# A minibinder against a Parcubacteria nucleotidyltransferase domain protein

A tyrosine stands out from a helix of the target, with a phenylalanine beside it and lysines and an arginine nearby. This aromatic patch with a positively charged rim belongs to a polymerase beta nucleotidyltransferase domain-containing protein from the unclassified Parcubacteria group. Its partner here is a helical minibinder of 67 residues. All the structures and effects described are predictions from a model, and none has been checked by experiment.

Target sequence: MNLTKKQLKELEKCFKKEPLVKLAYLFGSQATGDTGPLSDYDFAVYADTNDKKESFYLKCRLNGCITGILHTDKVDVVMLDHSDSPVLKYNAIVDGILLYEQEPYKVQVEPRVMNEYFDYTQNMIRHQLTNLTI

Starting binder: MEELKRRLRALFERFDRLSDSQKAAFRKRFGNLDYEEYVASLGDDPNAARAAIRDFSRMLEYVERLN

Co-folded model of the target and the binder:
């Protein structure tokens, strides 16, 4: 993981000051250590909101706070609450590093993401002759 | 920060020039964004404003390609 202990403490403050943020992960190349000079910092965040505009505004505030701590604009924040990608969500929780949580959201959210992923992959396998979707 | 707010306003003007079907597609996928609400949410954080400009630009490009 390409984050210092000081950066981790500062990132935790970014997440904690936003009451809607319930889980935050670092994932992708910065979590696995497979980094190059152009690698993004990929964060996945679960926010407890059904409002797409509030989730988007929150995403932008988090990006601002994180960019200020890491001193790079190569930061991407994915909102798990509104992502349409079961694969992206699964990869974030399975391969990602949990940076921040509020109980009991980890035990509620992670099984749902895994079940969505398994349902998605099973449907893809069952319908592979038709190439289910583009 | 005034330059960033001007760039963000220009993106909302670009949204206003979308077709009715493009606006509907945008709102269905991304929600109904409002300039004054958005600026208030960002405060005076230029990093948040740059992220907003980047992401809003990508969202507009997505719906513009639907034609």
């Amino acid at each position: 993981m390409n984050l210092t202990k000081k950066q981790l403490k500062e990132l935790e403050k970014c997440f904690k000051k936003e009451p809607l943020v319930k889980l935050a992960y670092l994932f992708g190349s910065q979590a696995t250590g497979d980094t190059g000079p152009l690698s993004d910092y990929d964060f996945a965040v679960y926010a407890d909101t059904n409002d797409k505009k509030e989730s988007f505004y929150l995403k932008c505030r988090l990006n601002g706070c994180i960019t200020g701590i890491l001193h790079t604009d190569k930061v991407d924040v994915v909102m798990l609450d509104h992502s349409d990608s079961p694969v992206l969500k699964y990869n974030a929780i399975v391969d990602g590093i949990l940076l921040y949580e509020q109980e009991p959201y980890k035990v509620q959210v992670e099984p749902r993401v895994m079940n969505e992923y398994f349902d998605y992959t099973q449907n893809m396998i069952r319908h592979q002759l038709t190439n289910l979707t583009i | 920060m005034e330059e960033l707010k001007r760039r963000l306003r220009a993106l909302f003007e670009r949204f206003d020039r979308l077709s009715d079907s493009q606006k509907a597609a945008f709102r269905k996928r991304f929600g109904n964004l409002d300039y004054e609400e958005y600026v208030a949410s960002l405060g005076d954080d230029p990093n948040a404003a740059r992220a907003a400009i980047r992401d809003f630009s990508r969202m507009l490009e997505y719906v513009e390609r639907l034609n």

The tyrosine is target Tyr57, and its neighbour is Phe56. The binder meets this surface with helices 2, 3 and 4 and the loop after helix 2. Each mutant is made from the running best, initially the starting binder, and is compared with it. All mutations are in the binder.

## Helices 2 and 3 and the loop between them

The first mutant has arginine in place of Glu37 in helix 3 and glycine in place of Ala48 in helix 4. Predicted affinity decreases, and the mutant has no reliable pose. Glu37 forms a salt bridge with target Lys53, which arginine would probably repel, while glycine tends to loosen a helix. Either change could be responsible, and neither is kept.

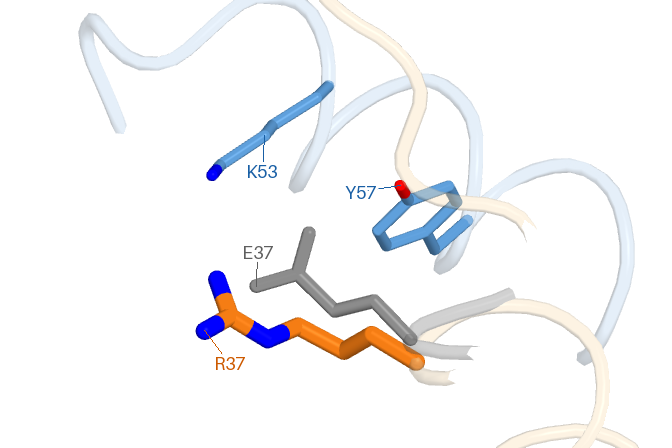
Arginine in place of Glu37, overlaid on the earlier pose, with the old side chain gray, the new one orange and target Lys53 and Tyr57 blue. Throughout, dashed lines are the polar contacts of just the one model drawn; the text follows the consensus of the predictions, so the two can differ.

With tyrosine in place of Phe30 in helix 2, predicted affinity increases. Both rings only graze target Lys52 and Lys53, and binder Tyr38 loses its contact with target Cys60, so the contacts do not explain the gain. This mutant becomes the running best.

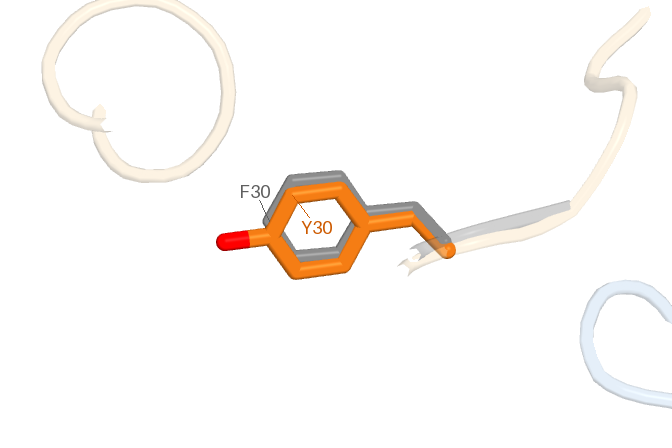
Tyrosine in place of Phe30, with no target residue near enough to draw.

Aspartate in place of both Tyr30 and Glu37 decreases predicted affinity sharply, and the binder's placement becomes uncertain. Aspartate keeps the charge at position 37 but is one carbon shorter, so it may reach target Lys53 and Tyr57 less well. Losing the ring at position 30 could also matter.

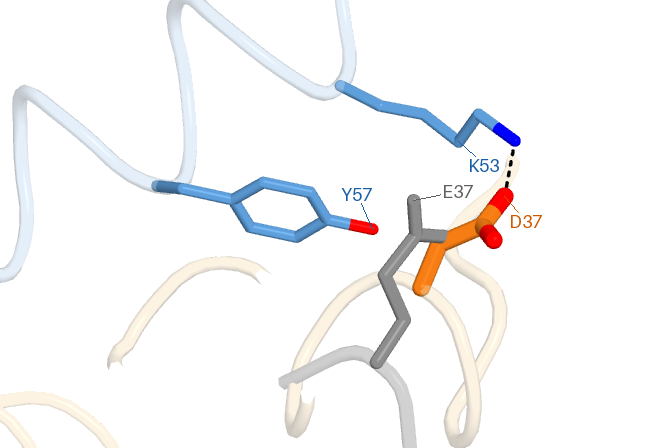
Aspartate in place of Glu37, beside target Lys53 and Tyr57.

Next come two loop mutations, tryptophan in place of Gly31 and glutamine in place of Leu33, and predicted affinity increases. Gly31 only skims target Lys52, whereas tryptophan lies against Lys52, Lys53 and Phe56. Gln33 makes no lasting contact, giving up leucine's hold on target Lys53, Phe56 and Tyr57. The backbone hydrogen bond to target Lys52 also passes from binder Lys28 to Arg29. The broad indole ring plausibly makes up for the missing leucine, and both mutations are carried forward.

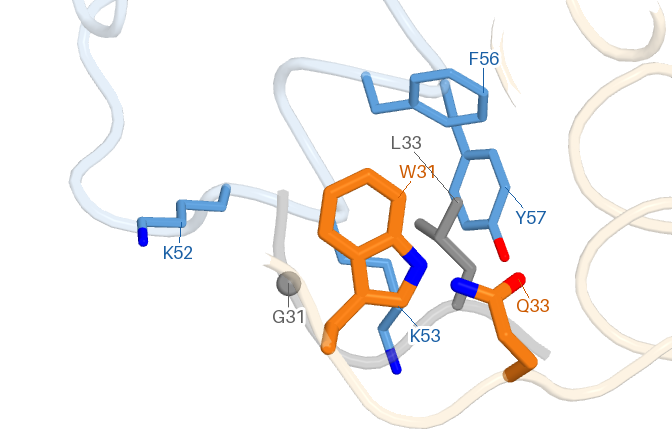
Tryptophan in place of Gly31 and glutamine in place of Leu33, with target Lys52, Lys53, Phe56 and Tyr57.

## Along the target helix, from Lys52 to Thr67

Leucine in place of Glu37, together with isoleucine in place of Ala52 in helix 4, brings a large decrease in predicted affinity. No dependable complex emerges. Leucine cannot form the salt bridge to target Lys53, and branched isoleucine may be too bulky where alanine meets target Cys60.

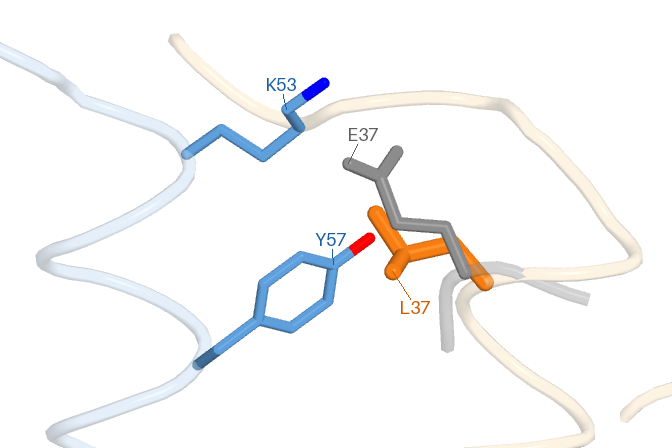
Leucine in place of Glu37, overlaid on the earlier pose near target Lys53 and Tyr57.

A mutant with isoleucine in place of Lys28 in helix 2 and leucine in place of Asn47 in helix 4 shows a steep decrease in predicted affinity and cannot be placed with confidence. Lys28 has only marginal contact with target Lys52, while Asn47 rests against target Gly64 and Thr67. That makes position 47 the likelier cause, although the pair cannot settle the question.

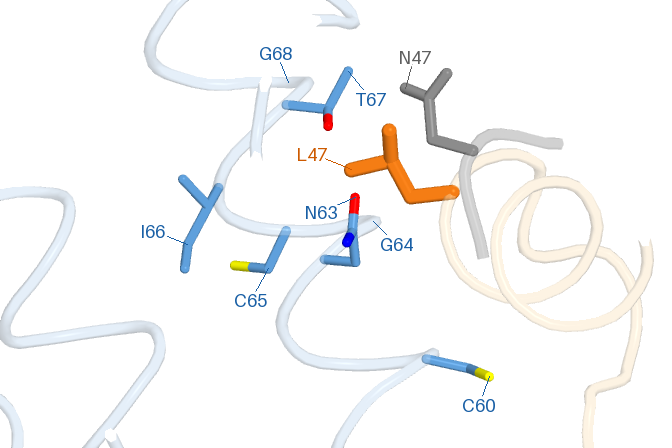
Leucine in place of Asn47, set on the earlier pose near target Asn63, Gly64, Thr67 and Gly68.

With lysine in place of Arg29 in helix 2 and glycine in place of Trp31, predicted affinity decreases greatly. Lys29 retains the salt bridge to target Asp84, while the backbone hydrogen bond to target Lys52 returns to binder Lys28. Glycine gives up the ring's packing against target Lys52, Lys53 and Phe56. With glutamine at position 33, neither loop position now covers that patch.

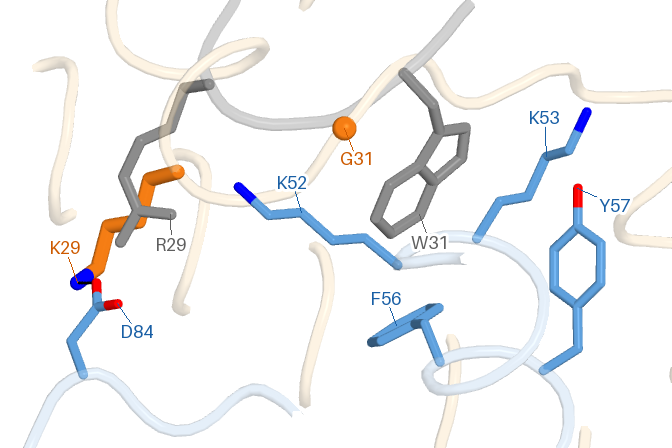
Glycine in place of Trp31 and lysine in place of Arg29, with target Lys52, Lys53, Phe56, Tyr57 and Asp84.

Lysine in place of Arg29 on its own leaves predicted affinity about the same. The backbone hydrogen bond to target Lys52 survives and the salt bridge to Asp84 disappears, suggesting that this bridge adds little. The comparison also points to the removal of Trp31 as the cause of the previous decrease. The running best keeps arginine.

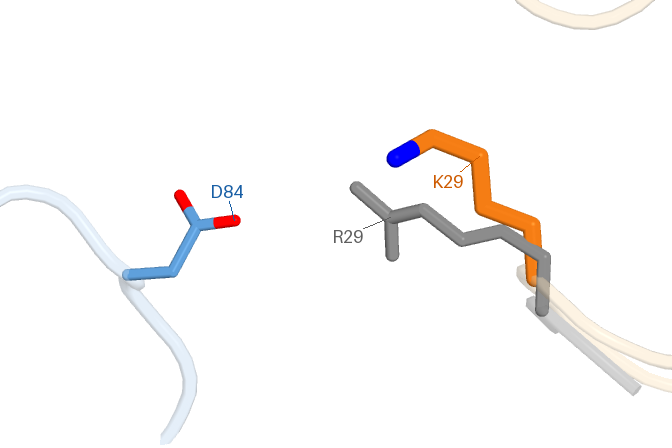
Lysine in place of Arg29, near target Asp84.

Serine in place of Asn47 strongly decreases predicted affinity and leaves no trustworthy pose. This single mutation shows that the position matters in its own right. Serine is polar too, but shorter, so asparagine's particular size and shape probably suit the surface at target Gly64 and Thr67. That reading also fits the earlier leucine mutant.

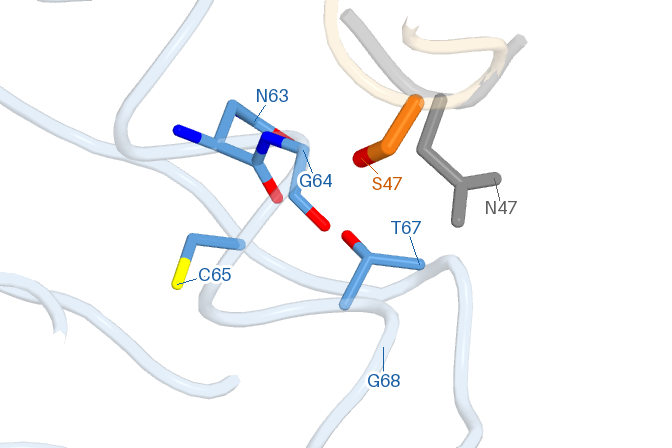
Serine in place of Asn47, overlaid on the earlier pose beside target Asn63, Gly64 and Thr67.

## The aromatic patch and its charged rim

Putting lysine in place of Tyr38 in helix 3 causes a large decrease in predicted affinity, with no clear binding arrangement. Tyr38 lies against target Phe56 and Tyr57. Lysine probably serves these rings poorly, and it brings positive charge to an already positive site.

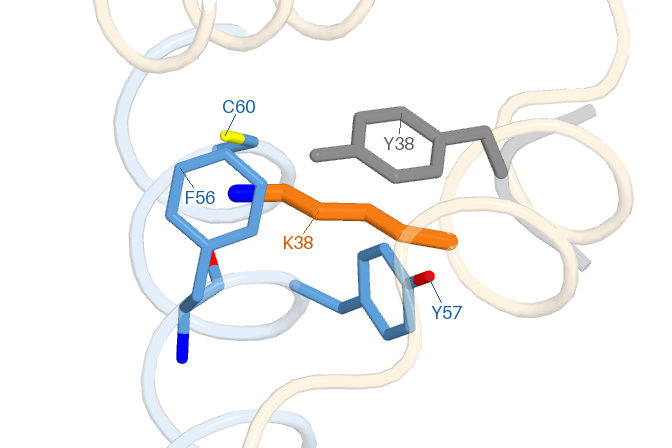
Lysine in place of Tyr38, set on the earlier pose with target Phe56, Tyr57 and Cys60.

When lysine stands in place of both Arg29 and Arg58, the latter in helix 4, predicted affinity is essentially unchanged. Position 29 again keeps its backbone bond to target Lys52 and loses the bridge to Asp84. Neither side chain at position 58 engages the target consistently. The running best stays as it is.

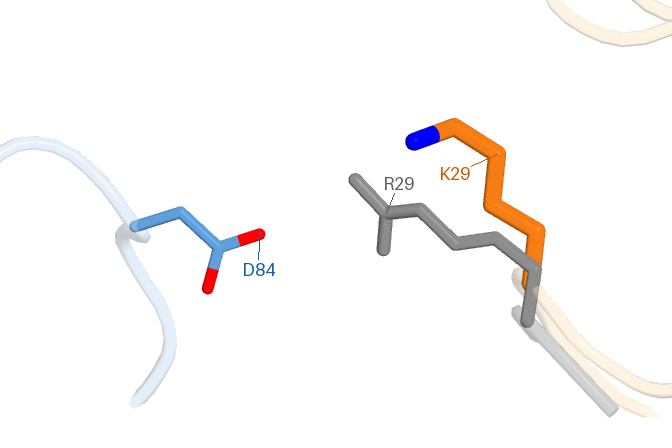
Lysine in place of Arg29 in the double mutant, with target Asp84.

With glutamate in place of Trp31, predicted affinity decreases steeply and the pose is unresolved. An acid might seem a natural partner for target Lys52 and Lys53. However, lysines also have long hydrocarbon stems, and tryptophan's value here appears to lie in covering these along with Phe56.

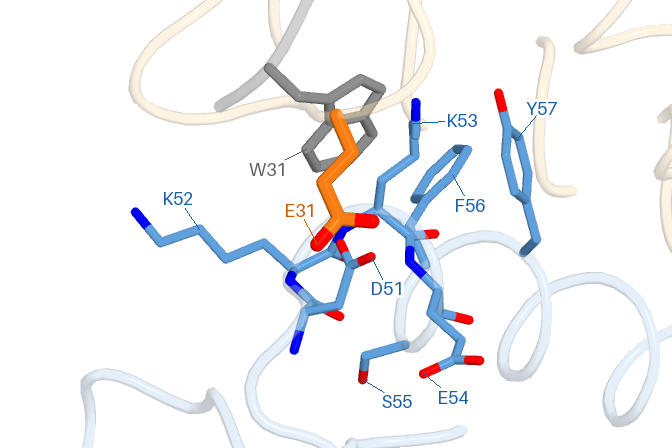
Glutamate in place of Trp31, overlaid on the earlier pose near target Lys52, Lys53 and Phe56.

Tryptophan in place of both Arg29 and Glu37 greatly decreases predicted affinity, leaving no convincing complex. The new rings cannot form the salt bridges to target Asp84 and Lys53, and their bulk may crowd the interface. Since the Asp84 bridge seems dispensable, position 37 is the stronger suspect.

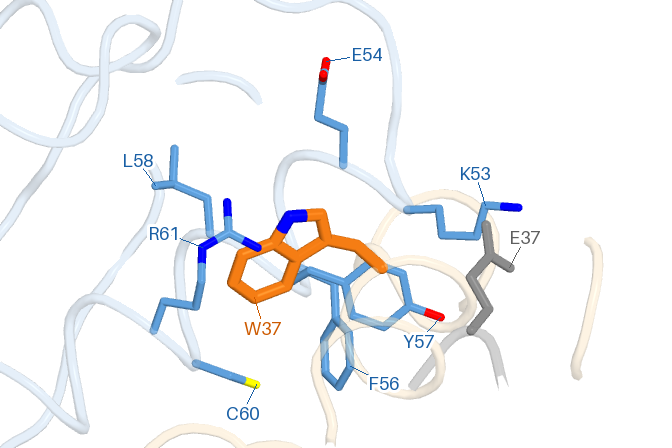
Tryptophan in place of Glu37, set on the earlier pose near target Lys53, Glu54, Tyr57 and Arg61.

## Around target Tyr57, Cys60 and Arg61

The next mutant has leucine in place of both Asp45, in the loop before helix 4, and Ala48. Predicted affinity decreases sharply, and no pose is well supported. Asp45 sits just within reach of target Gly64 and Cys65, and Ala48 of Cys60, Arg61 and Gly64. Light contact need not mean spare room, and leucine may not fit. The loss of a negative charge could contribute as well.

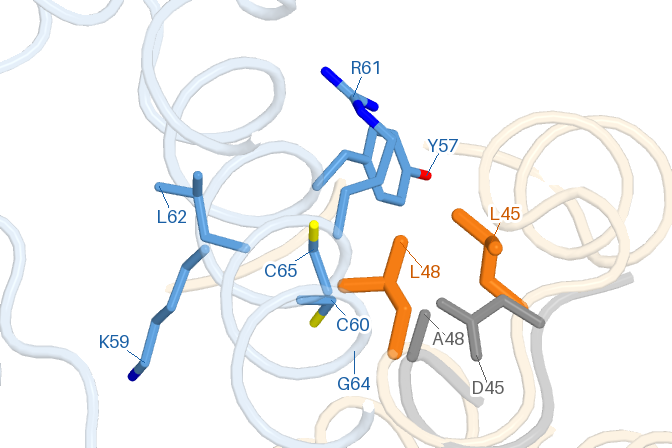
Leucine in place of Asp45 and Ala48, overlaid on the earlier pose by target Cys60, Arg61, Gly64 and Cys65.

Leucine in place of both Gln33 and Tyr38 increases predicted affinity. Leu33 reaches target Phe56, where glutamine has no stable contact. Leu38 keeps the tyrosine's contact with target Tyr57 but not with Phe56. Binder Glu37 gains a hydrogen bond to target Tyr57, while Arg29 loses its backbone bond to target Lys52 and Ala51 its contact with target Cys60. The two leucines may share the aromatic patch more comfortably, and they enter the running best together.

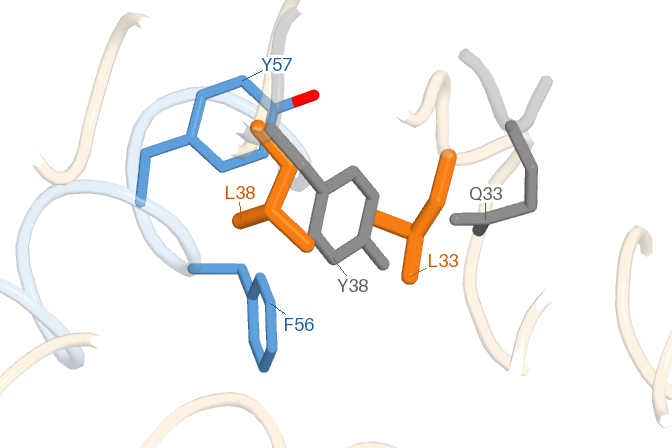
Leucine in place of Gln33 and Tyr38, against target Phe56 and Tyr57.

With lysine in place of Ala48, there is a large decrease in predicted affinity. The lysine presses against target Arg61, which alanine only brushes, bringing like charges together. Some contacts appear elsewhere, including a hydrogen bond from binder Arg54 to target Asn63. However, Leu33 comes away from target Phe56, and Glu37 loses both its packing and its hydrogen bond with target Tyr57. The long side chain seems to disturb the fit at the aromatic patch.

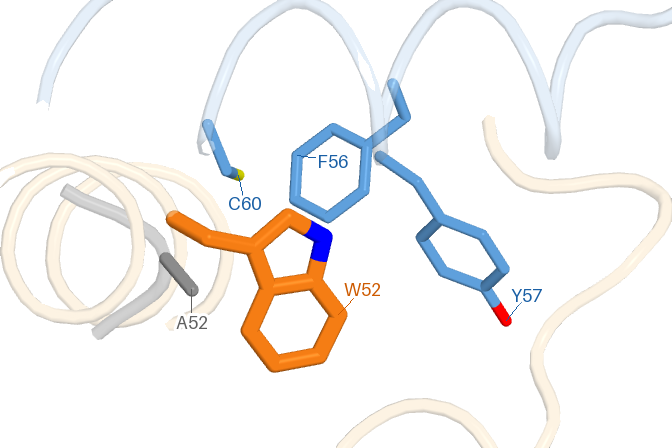
Tryptophan in place of Ala52, overlaid on the earlier pose with target Phe56, Tyr57 and Cys60.



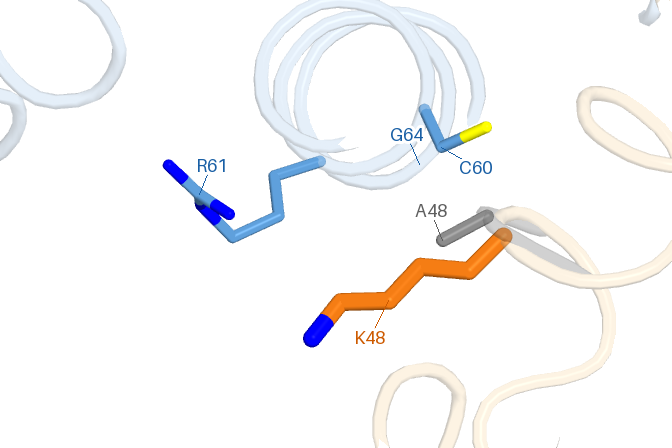
Lysine in place of Ala48, beside target Cys60, Arg61 and Gly64.

Immediately before that lysine mutant in the series, and made from the same running best, comes one with arginine in place of Leu38 and tryptophan in place of Ala52. Its predicted affinity decreases greatly, and its position on the target is uncertain. Arginine puts charge where leucine meets target Tyr57, and tryptophan probably overfills the space at target Cys60. Neither mutant is kept.

Glycine in place of Trp31, combined with glutamate in place of Ser41 in helix 3, increases predicted affinity. Glu41 keeps serine's contact with target Tyr57 and adds a salt bridge to Arg61. The tryptophan's packing is lost, but binder Leu33 now extends to target Lys53, and Lys28 regains its backbone bond to target Lys52. In the earlier mutants that remove Trp31, position 33 is glutamine. Here leucine plausibly covers the patch while the new salt bridge adds to predicted binding, though neither effect is isolated. Both mutations are carried forward.

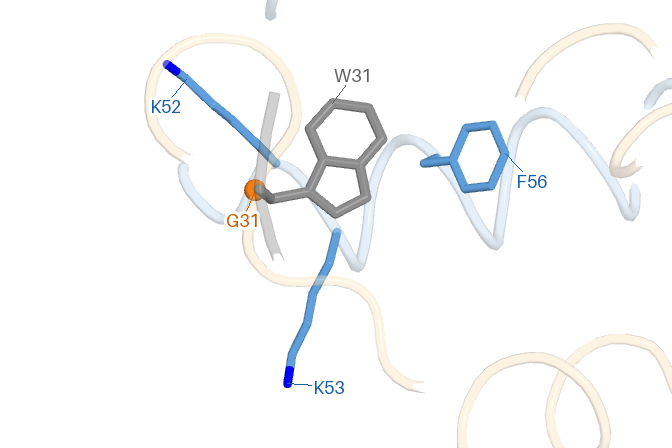
Glycine in place of Trp31, with target Lys52, Lys53 and Phe56.

With threonine in place of Ala51 and lysine in place of Ala52, both in helix 4, predicted affinity decreases steeply and no reliable pose remains. The alanines sit against target Asn63 and Cys60, respectively, and larger side chains may hold the helices apart.

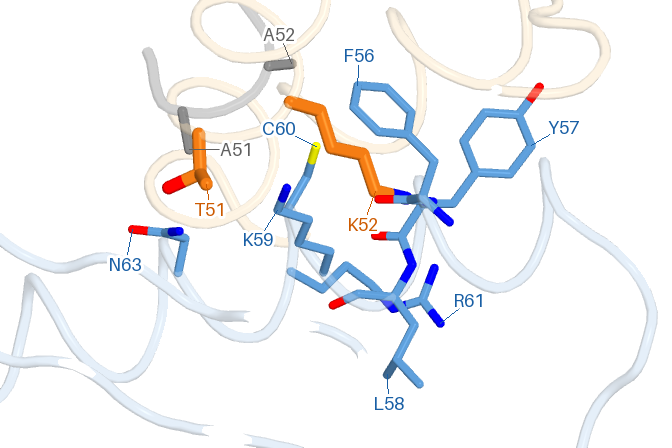
Threonine in place of Ala51 and lysine in place of Ala52, set on the earlier pose near target Lys59, Cys60 and Asn63.

## The whole interface

The best design overall is the one that gains Glu41: MEELKRRLRALFERFDRLSDSQKAAFRKRYGNLDYEELVAELGDDPNAARAAIRDFSRMLEYVERLN

Its predicted affinity is far higher than that of the starting binder. Positions 31 and 33 have returned to their original residues, so it differs only by Tyr30, Leu38 and Glu41. Its interface is modelled with confidence.

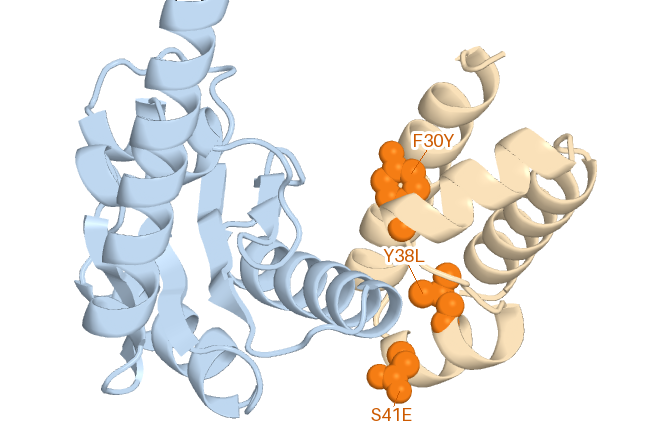
The final complex, with the target pale blue, the binder pale orange and the side chains that differ from the start as orange spheres.

The predictions favor hydrophobic cover for target Phe56 and Tyr57, supplied by binder Leu33, Leu38 and Met59. Tryptophan at position 31 appears able to stand in when position 33 is polar. Around this core they favor acids facing the target's positive rim: Glu37 with Lys53, Glu41 with Arg61 and Asp55 with Lys59. Tyrosine is preferred to phenylalanine at position 30, for no evident reason in the contacts.

Along helix 4, the predictions favor asparagine at position 47 and small alanines at 48, 51 and 52, although the evidence for the last two comes only from double mutants. Binder Arg54 hydrogen-bonds to the backbone of target Val75, but like Asp55 and Met59 it is never varied. Positions 29 and 58 accept either arginine or lysine. The changes to avoid are positive charge at positions 37, 38 and 48, extra bulk where helix 4 approaches target Cys60 and Gly64, and a loop with no hydrophobic side chain at either 31 or 33.